How do you hold on to a protein surface made largely of β-strands? Strands can offer greasy side chains, which shed water when covered, alongside backbone groups and charged side chains, which need polar partners once buried. That is the problem a nanobody faces on this YtkA-like domain-containing protein from Tumebacillus. The structures and binding effects described here all come from prediction rather than measurement.

The target: MKRMLWLIPALAALALTGCGSQKTEPLPAKPAVPTIVFATNPTPLHVNQEGSLTATVTVNTDPVKQATVEFEIWGDSDAANHEKLPAASDDNGHYSIKKTFAKADIYHVTIHTTTRDVHTMPTVEFQVAP

The starting nanobody: QVQLQESGGGLVQPGGSLRLSCAASGLTFSYYAMGWFRQAPGKEREFVAMISGSGSITDYADSVKGRFTISRDNGKNTVYLQMDSLKPEDTAVYYCAATPVSSSDMRPPSFYDSWGQGTQVTVSS

A model of the two together, with the target as the first chain:
Amino acid sequence: MKRMLWLIPALAALALTGCGSQKTEPLPAKPAVPTIVFATNPTPLHVNQEGSLTATVTVNTDPVKQATVEFEIWGDSDAANHEKLPAASDDNGHYSIKKTFAKADIYHVTIHTTTRDVHTMPTVEFQVAP
Amino acid sequence: QVQLQESGGGLVQPGGSLRLSCAASGLTFSYYAMGWFRQAPGKEREFVAMISGSGSITDYADSVKGRFTISRDNGKNTVYLQMDSLKPEDTAVYYCAATPVSSSDMRPPSFYDSWGQGTQVTVSS
């Protein structure tokens, strides 16, 4: 009498459907560009006093814990000389350095931020007061 | 306590110009980014323009770019919004705002700690 050979091909078809679903994963969404909030502590910084420079990196208010952040810093009175410093992660979306400035000035920082698939480098300003 | 006071609002015909001023006190003005926001009846408050503490960085909403110019005079503790080529859609209460925060995106109102009371701008024929 006819065996339900049957049921084995049906099970194989379900397995292929499962594999096919995995092969049809949606195209990667466009990478979200993070929001970067920059702060100094103290605000403003003061000459010859060590302070901290911190970038807080988020996407939709969620911390980006696995970024690479580098600060590119220059002052208005010495604009040709840029200093690049890697920031340390706290594993909670904050990326910081400690630094002492010898000259009061308006400074700029380009925050080179590389996430998994996104590189962004906003420039903001901060001040060092006497 | 930071205080902000807007002035220069009024009634103007389409295609006309106005200049808003915002006087600030109770702060070291050059340390603060300044923003202009507006709110039309029945709408949420929207970003118009911002300027950094030194004046070197500016941003504009797409709807006003090329028509509005933000500027500041740190000697007078004042930020300005020059509004040219005004349209009926520009009708709103305009608010001045201040923050010590720096961000890659200064458009969210939540970054601004201090707000003025607003000045009415009405563009109608």
């Amino acid at each position: 009498m006819k065996r339900m050979l049957w049921l084995i091909p049906a099970l194989a078809a379900l397995a292929l459907t499962g594999c096919g679903s995995q092969k049809t994963e949606p195209l990667p969404a466009k990478p979200a560009v993070p929001t970067i909030v920059f702060a100094t502590n103290p605000t403003p910084l003061h000459v010859n006093q060590e302070g901290s420079l911190t970038a807080t990196v988020t996407v939709n208010t969620d911390p980006v814990k696995q970024a690479t952040v580098e600060f590119e810093i220059w002052g208005d009175s010495d604009a040709a000389n840029h200093e690049k410093l890697p920031a340390a992660s706290d594993d909670n979306g904050h990326y910081s350095i400690k630094k002492t400035f010898a000259k009061a000035d308006i400074y700029h920082v380009t925050i080179h931020t590389t996430t998994r698939d996104v590189h962004t480098m906003p420039t903001v300003e901060f001040q060092v007061a006497p | 306590q930071v205080q902000l006071q807007e002035s220069g609002g009024g009634l103007v015909q389409p295609g006309g110009s106005l200049r808003l001023s915002c006087a600030a006190s109770g702060l070291t003005f050059s340390y603060y980014a300044m923003g202009w926001f507006r709110q039309a009846p029945g709408k949420e408050r929207e970003f118009v323009a911002m300027i950094s503490g030194s004046g070197s960085i500016t941003d504009y909403a797409d709807s006003v770019k090329g028509r509005f110019t933000i500027s500041r005079d740190n000697g007078k503790n004042t930020v300005y919004l020059q509004m040219d080529s005004l349209k009926p859609e520009d009708t709103a209460v305009y608010y001045c705002a201040a923050t010590p925060v720096s961000s890659s995106d200064m458009r969210p109102p939540s970054f601004y700690d201090s707000w003025g009371q607003g000045t009415q701008v009405t563009v109608s024929s």

Numbering runs sequentially along each chain, without an antibody scheme. At the start, the nanobody's CDR2 loop gathers around target Glu125, CDR3 lies along the target strand from Ile36 to Phe38, and CDR1 reaches target Pro44 and Gln127. Every swap is in the binder, and each candidate is built from, and compared with, the best design so far.

## Candidate 1

Does S56H/S104L improve the fit to the target? No, predicted binding is far worse, and no reliable complex emerges. Binder Ser56 in CDR2 hydrogen-bonds to target Glu125, while Ser104 in CDR3 bonds to the backbone of target Ile36. Both hydroxyls give way to larger groups, so either swap could be responsible.

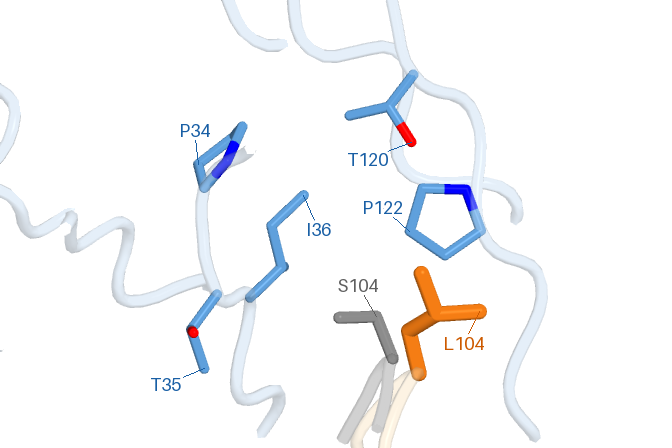
S104L near target Ile36 and Pro122, with the old side chain gray, the new one orange and target residues blue. Dashes in these pictures mark polar contacts in a single prediction; a bond that most other predictions lack is treated as absent in the text.

## Candidate 2

Imagine the starting design with S52R/S54Y. How would its affinity compare? It is predicted to be much lower. Both CDR2 serines hydrogen-bond to target Glu125, and Ser54 also touches target Ile106. Arginine might seem a natural partner for glutamate, but this variant cannot be placed with confidence, perhaps because long side chains cannot reproduce those close bonds.

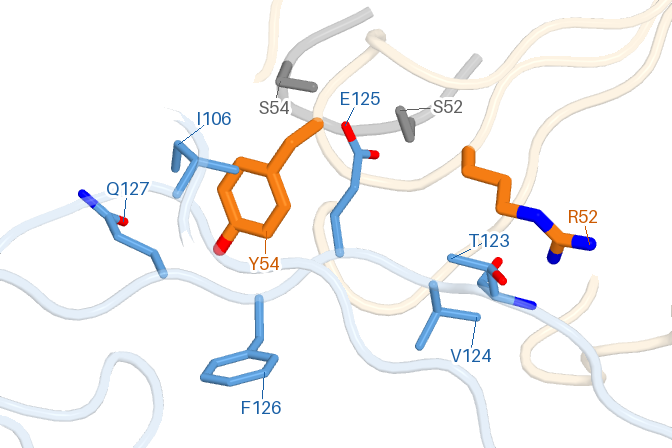
S52R/S54Y beside target Ile106, Val124 and Glu125.

## Candidate 3

Would S103K/S104T cost the binder its grip? Yes, the modelled grip loosens greatly, leaving the pose uncertain. Both CDR3 serines bond to the backbone of target Ile36, and Ser103 rests against target Val37. Threonine keeps a hydroxyl but adds a branch, while lysine brings length and charge to a nonpolar neighbour.

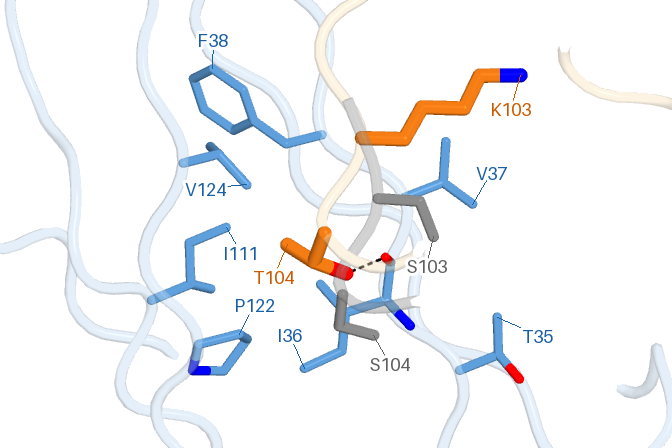
S103K/S104T along target Ile36, Val37 and Phe38.

## Candidate 4

Any binding penalty from S54N/S56K/S103G/S104H? Yes, a large predicted one, with no dependable pose. The swaps replace serines that bond to target Glu125 and to the backbone of target Ile36. Disturbing both anchors at once may be too much, though no single swap can be blamed.

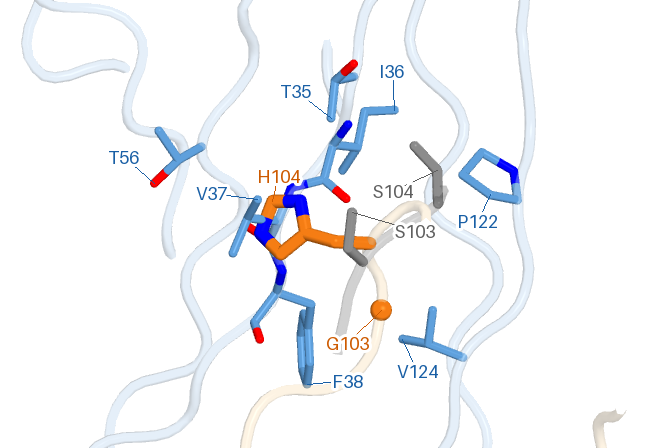
S103G/S104H, laid onto the earlier design's pose, near target Ile36, Val37 and Pro122.

## Candidate 5

Does P108G make the two surfaces a better match? No, computed binding worsens. Position 108 in CDR3 has no lasting target contact before or after, so contacts do not explain this. Proline restricts a backbone and glycine frees it, so the loop may hold its shape less well.

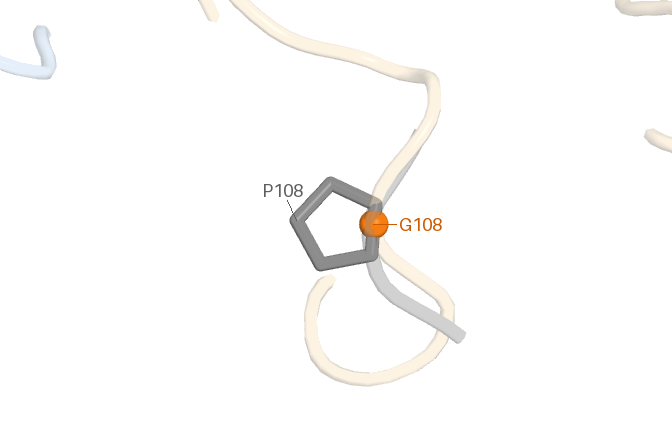
P108G, with no target residue close enough to draw.

## Candidate 6

Picture a version differing only by G53W/S56K. Where would its affinity fall? Far below the starting design's, by prediction, and its placement is unresolved. Binder Gly53 bonds to target Glu125 through its backbone, and Ser56 through its hydroxyl. Tryptophan may crowd the loop, or lysine may be a poor substitute for that short hydrogen-bond donor.

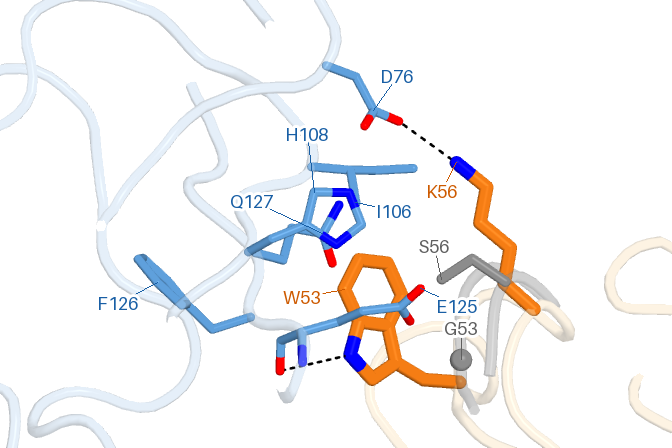
G53W/S56K near target Ile106, His108, Glu125 and Phe126.

## Candidate 7

If G53L/P100L were made, would it lose its hold? No, the predicted hold tightens, and this becomes the best design so far. Binder Leu53 keeps the backbone bond to target Glu125 and adds side-chain contact with Glu125 and Phe126. In CDR3, Leu100 reaches target Thr43, where proline had no steady contact.

Binder Ile57 also gains contact with Glu125, while Ser30 loses its backbone bond to target Gln127. Covering more surface while keeping the Glu125 bonds plausibly helps, but the two leucines share the credit.

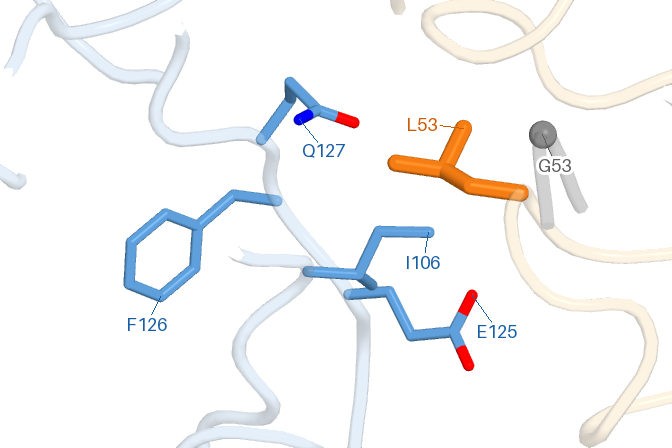
G53L beside target Ile106, Glu125, Phe126 and Gln127.

## Candidate 8

Is there a price for L53I/S103N? Yes, a steep one in predicted binding. Binder Ile53 keeps leucine's contacts and adds target Ile106. Asn103, however, bonds to the backbone of target Phe38 instead of Ile36, and neighbouring binder Ser102 loses its backbone pairing with Phe38 and its contact with target Val124. That disruption suggests CDR3 is the trouble, without proving it.

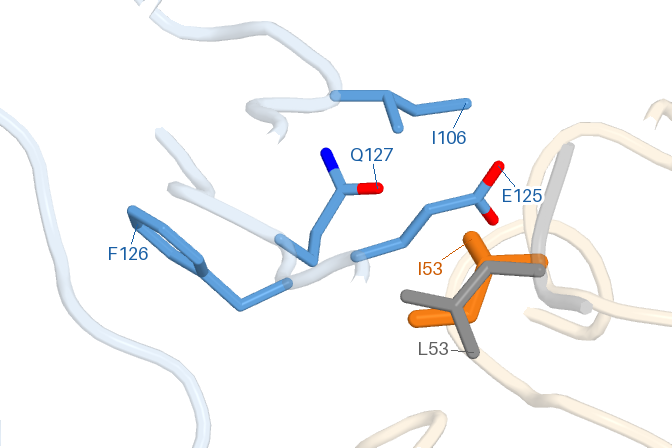
L53I beside target Ile106, Glu125 and Phe126.

## Candidate 9

Does Y31F/S52A/V101A/S103Y improve complementarity? No, modelled binding drops sharply and no convincing complex forms. Binder Tyr31 lies against target Pro44 and Gln127, and Val101 only grazes target Val37. The likelier losses are the serines: Ala52 has no hydroxyl for target Glu125, and Tyr103 carries its hydroxyl much farther out than the one that bonded to target Ile36.

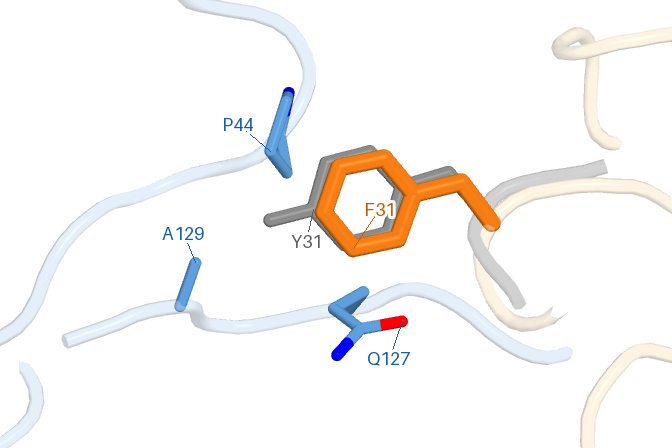
Y31F near target Pro44, Gln127 and Ala129.

## Candidate 10

Suppose the best design so far carried L100N/S102V. How would its affinity compare? It is expected to be lower. Binder Asn100 loses leucine's contact with target Thr43. Val102 keeps the backbone pairing with target Phe38 and still touches Phe38 and Val124, but lacks serine's bond to the Glu125 backbone. Either loss could matter, and nothing new compensates.

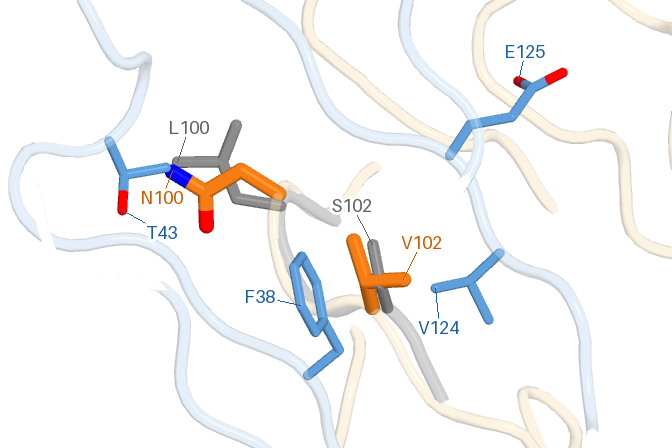
L100N/S102V near target Phe38, Thr43, Val124 and Glu125.

## Candidate 11

Would P108G loosen the grip now that Leu53 and Leu100 are present? Yes, the predicted grip weakens again. Position 108 still has no steady target contact, though binder Leu53 loses its side-chain contact with target Glu125. The repeat supports an indirect role for proline in shaping CDR3.

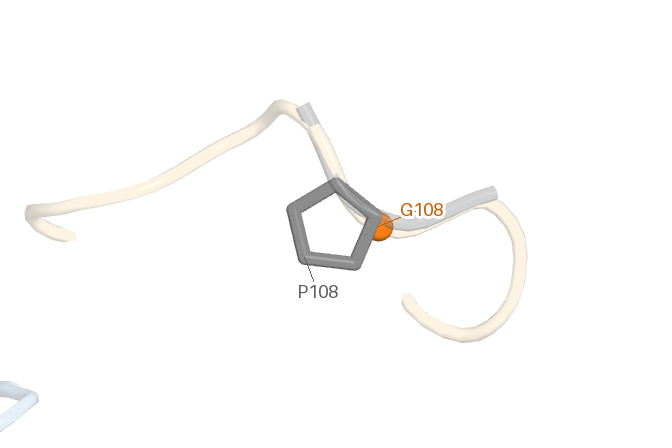
P108G, with no target residue within drawing range.

## Candidate 12

Any penalty from I57V/L100G? Yes, a heavy computed one, and the binder's position becomes uncertain. Binder Ile57 in CDR2 covers target Val124 and Glu125, and Leu100 touches target Thr43. Both swaps remove nonpolar surface, and glycine may also slacken CDR3.

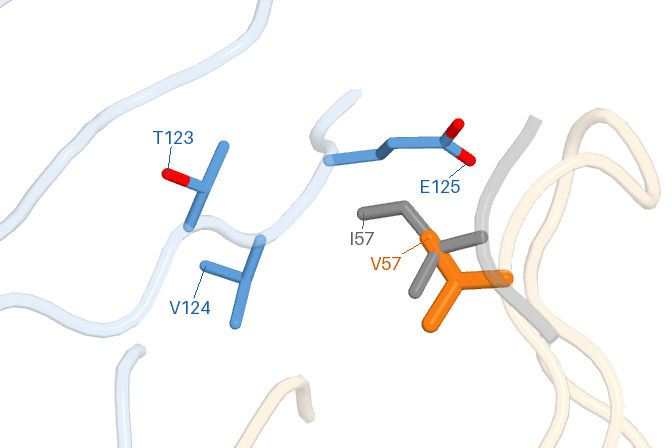
I57V next to target Thr123, Val124 and Glu125.

## Candidate 13

Does A33L improve the fit? Yes, predicted binding improves, making this the best design so far. Neither residue at this CDR1 position steadily touches the target, and contacts are lost between binder Leu53 and target Glu125 and between the Ser102 side chain and target Phe38. The contacts therefore offer no explanation; leucine may support the loops from within.

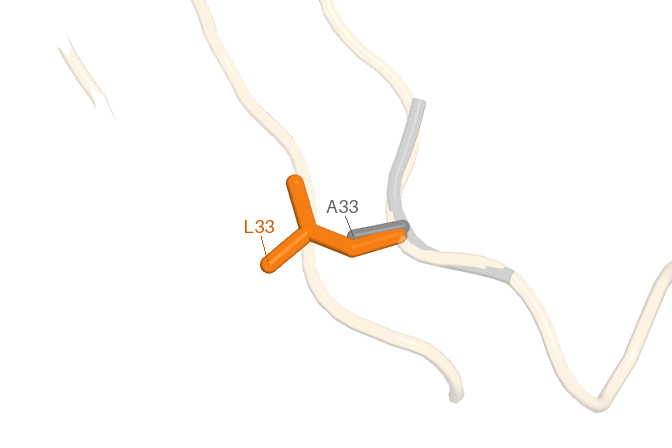
A33L, with no target residue near enough to show.

## Candidate 14

Imagine adding S103V alone. What happens to affinity? It is predicted to fall a long way. Binder Val103 still touches target Val37 but cannot make serine's hydrogen bond to the Ile36 backbone, and binder Phe111 loses contact with Val37. This single swap suggests that position 103 needs a small hydrogen-bonding side chain, which fits every earlier replacement there.

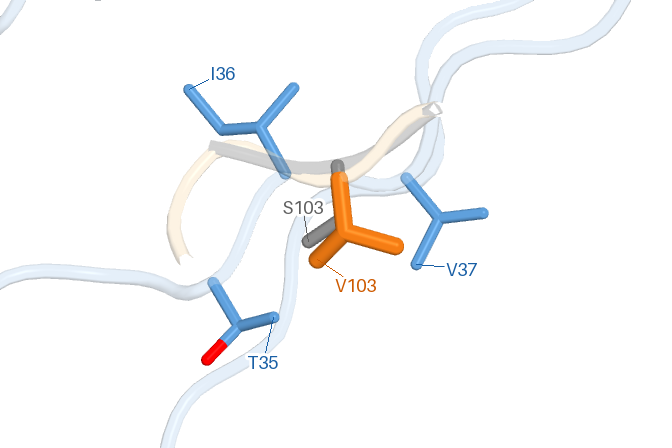
S103V beside target Thr35, Ile36 and Val37.

## Candidate 15

Would S102V/S104P/D105N/F111Y weaken the hold? No, the modelled hold strengthens, and this becomes the best design so far. Binder Val102 gives up serine's hydrogen bonds and lies against target Phe38, Glu125 and Phe126. Pro104 gives up the bonds to target Ile36 and nestles against Ile36, Val37, Pro122 and Val124. Ser103 switches its bond from the Ile36 backbone to that of Phe38.

Binder Asn105, like the aspartate it replaces, has no steady contact, and Tyr111 only brushes target Val37. Binder Tyr31 leaves target Pro44, and Ser54 leaves target Ile106. CDR3 appears to trade hydrogen bonds for nonpolar contact, but the gain belongs to the whole set: S102V was also part of a candidate that fared worse.

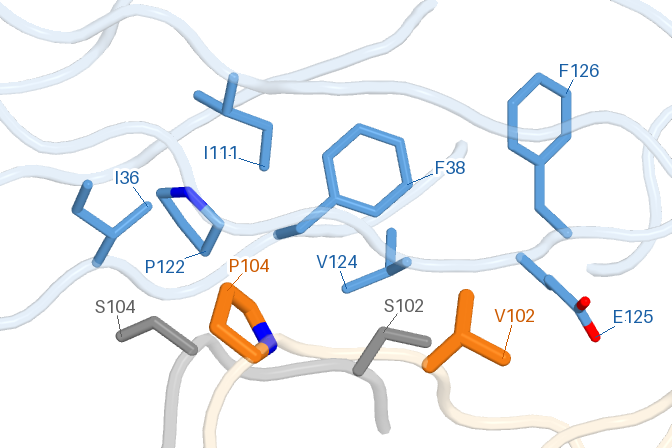
S102V/S104P among target Ile36, Phe38, Pro122, Val124 and Phe126.

## Candidate 16

Does Y31T carry a binding penalty? Yes, a large predicted one. Binder Tyr31 in CDR1 lies against target Gln127 and Ala129, whereas Thr31 touches Pro44 and hydrogen-bonds to Gln127. Elsewhere, binder Leu53 loses target Gln127, Val102 loses target Phe126, and Ser103 moves its bond back to Ile36. The ring may help seat the whole binder in a way the new hydrogen bonds cannot.

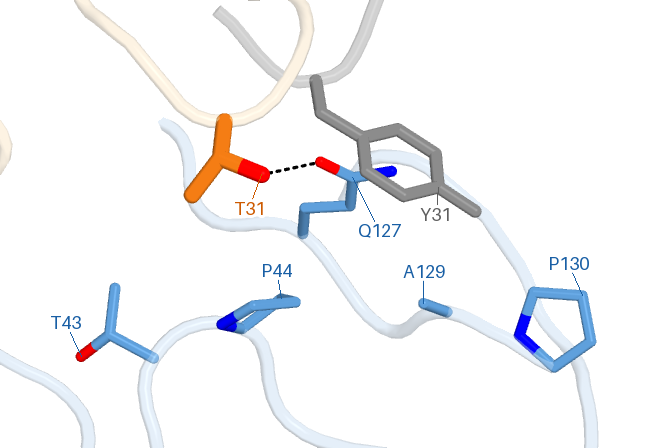
Y31T near target Pro44, Gln127 and Ala129.

## The resulting design

Candidate 15 is the best overall, carrying A33L/G53L/P100L/S102V/S104P/D105N/F111Y. It is predicted to bind far better than the starting design, with a confidently modelled interface.

Its sequence: QVQLQESGGGLVQPGGSLRLSCAASGLTFSYYLMGWFRQAPGKEREFVAMISLSGSITDYADSVKGRFTISRDNGKNTVYLQMDSLKPEDTAVYYCAATLVVSPNMRPPSYYDSWGQGTQVTVSS

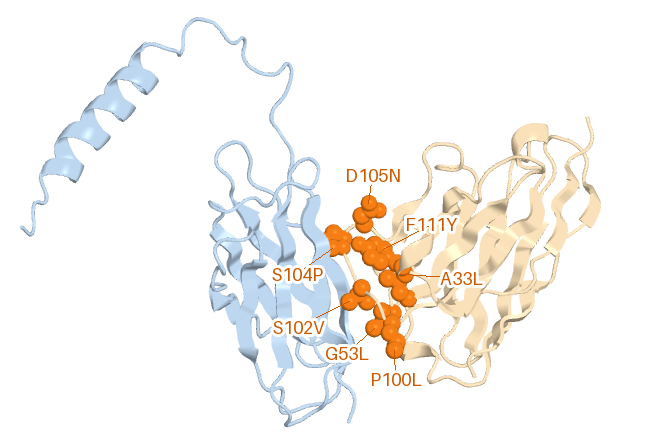
The whole final complex, with the target pale blue, the binder pale orange and side chains that differ from the start as orange spheres.

## What this target wants

The predictions favor small hydrogen-bond donors around target Glu125: binder Ser52, Ser54 and Ser56, together with the backbone at 53 and 54. Every candidate that replaced one of these serines fared much worse, even with a positive charge on offer, though always alongside other swaps.

Around that polar centre, they favor nonpolar cover. Binder Leu53 meets target Ile106, Phe126 and Gln127, Ile57 meets Thr123 and Val124, and the Tyr31 ring meets Gln127 and Ala129. In CDR3, compact Val102 and Pro104, introduced as part of a set, cover the patch formed by target Ile36, Val37, Phe38, Pro122, Val124 and Phe126. Between them, Ser103 bonds to the target backbone.

The models also favor Leu33 and Pro108, which have no steady target contact, and candidates that gave up Leu100 fared worse. They argue against replacing the serines at 52, 54, 56 or 103, trading Tyr31 for threonine, or putting glycine into CDR3.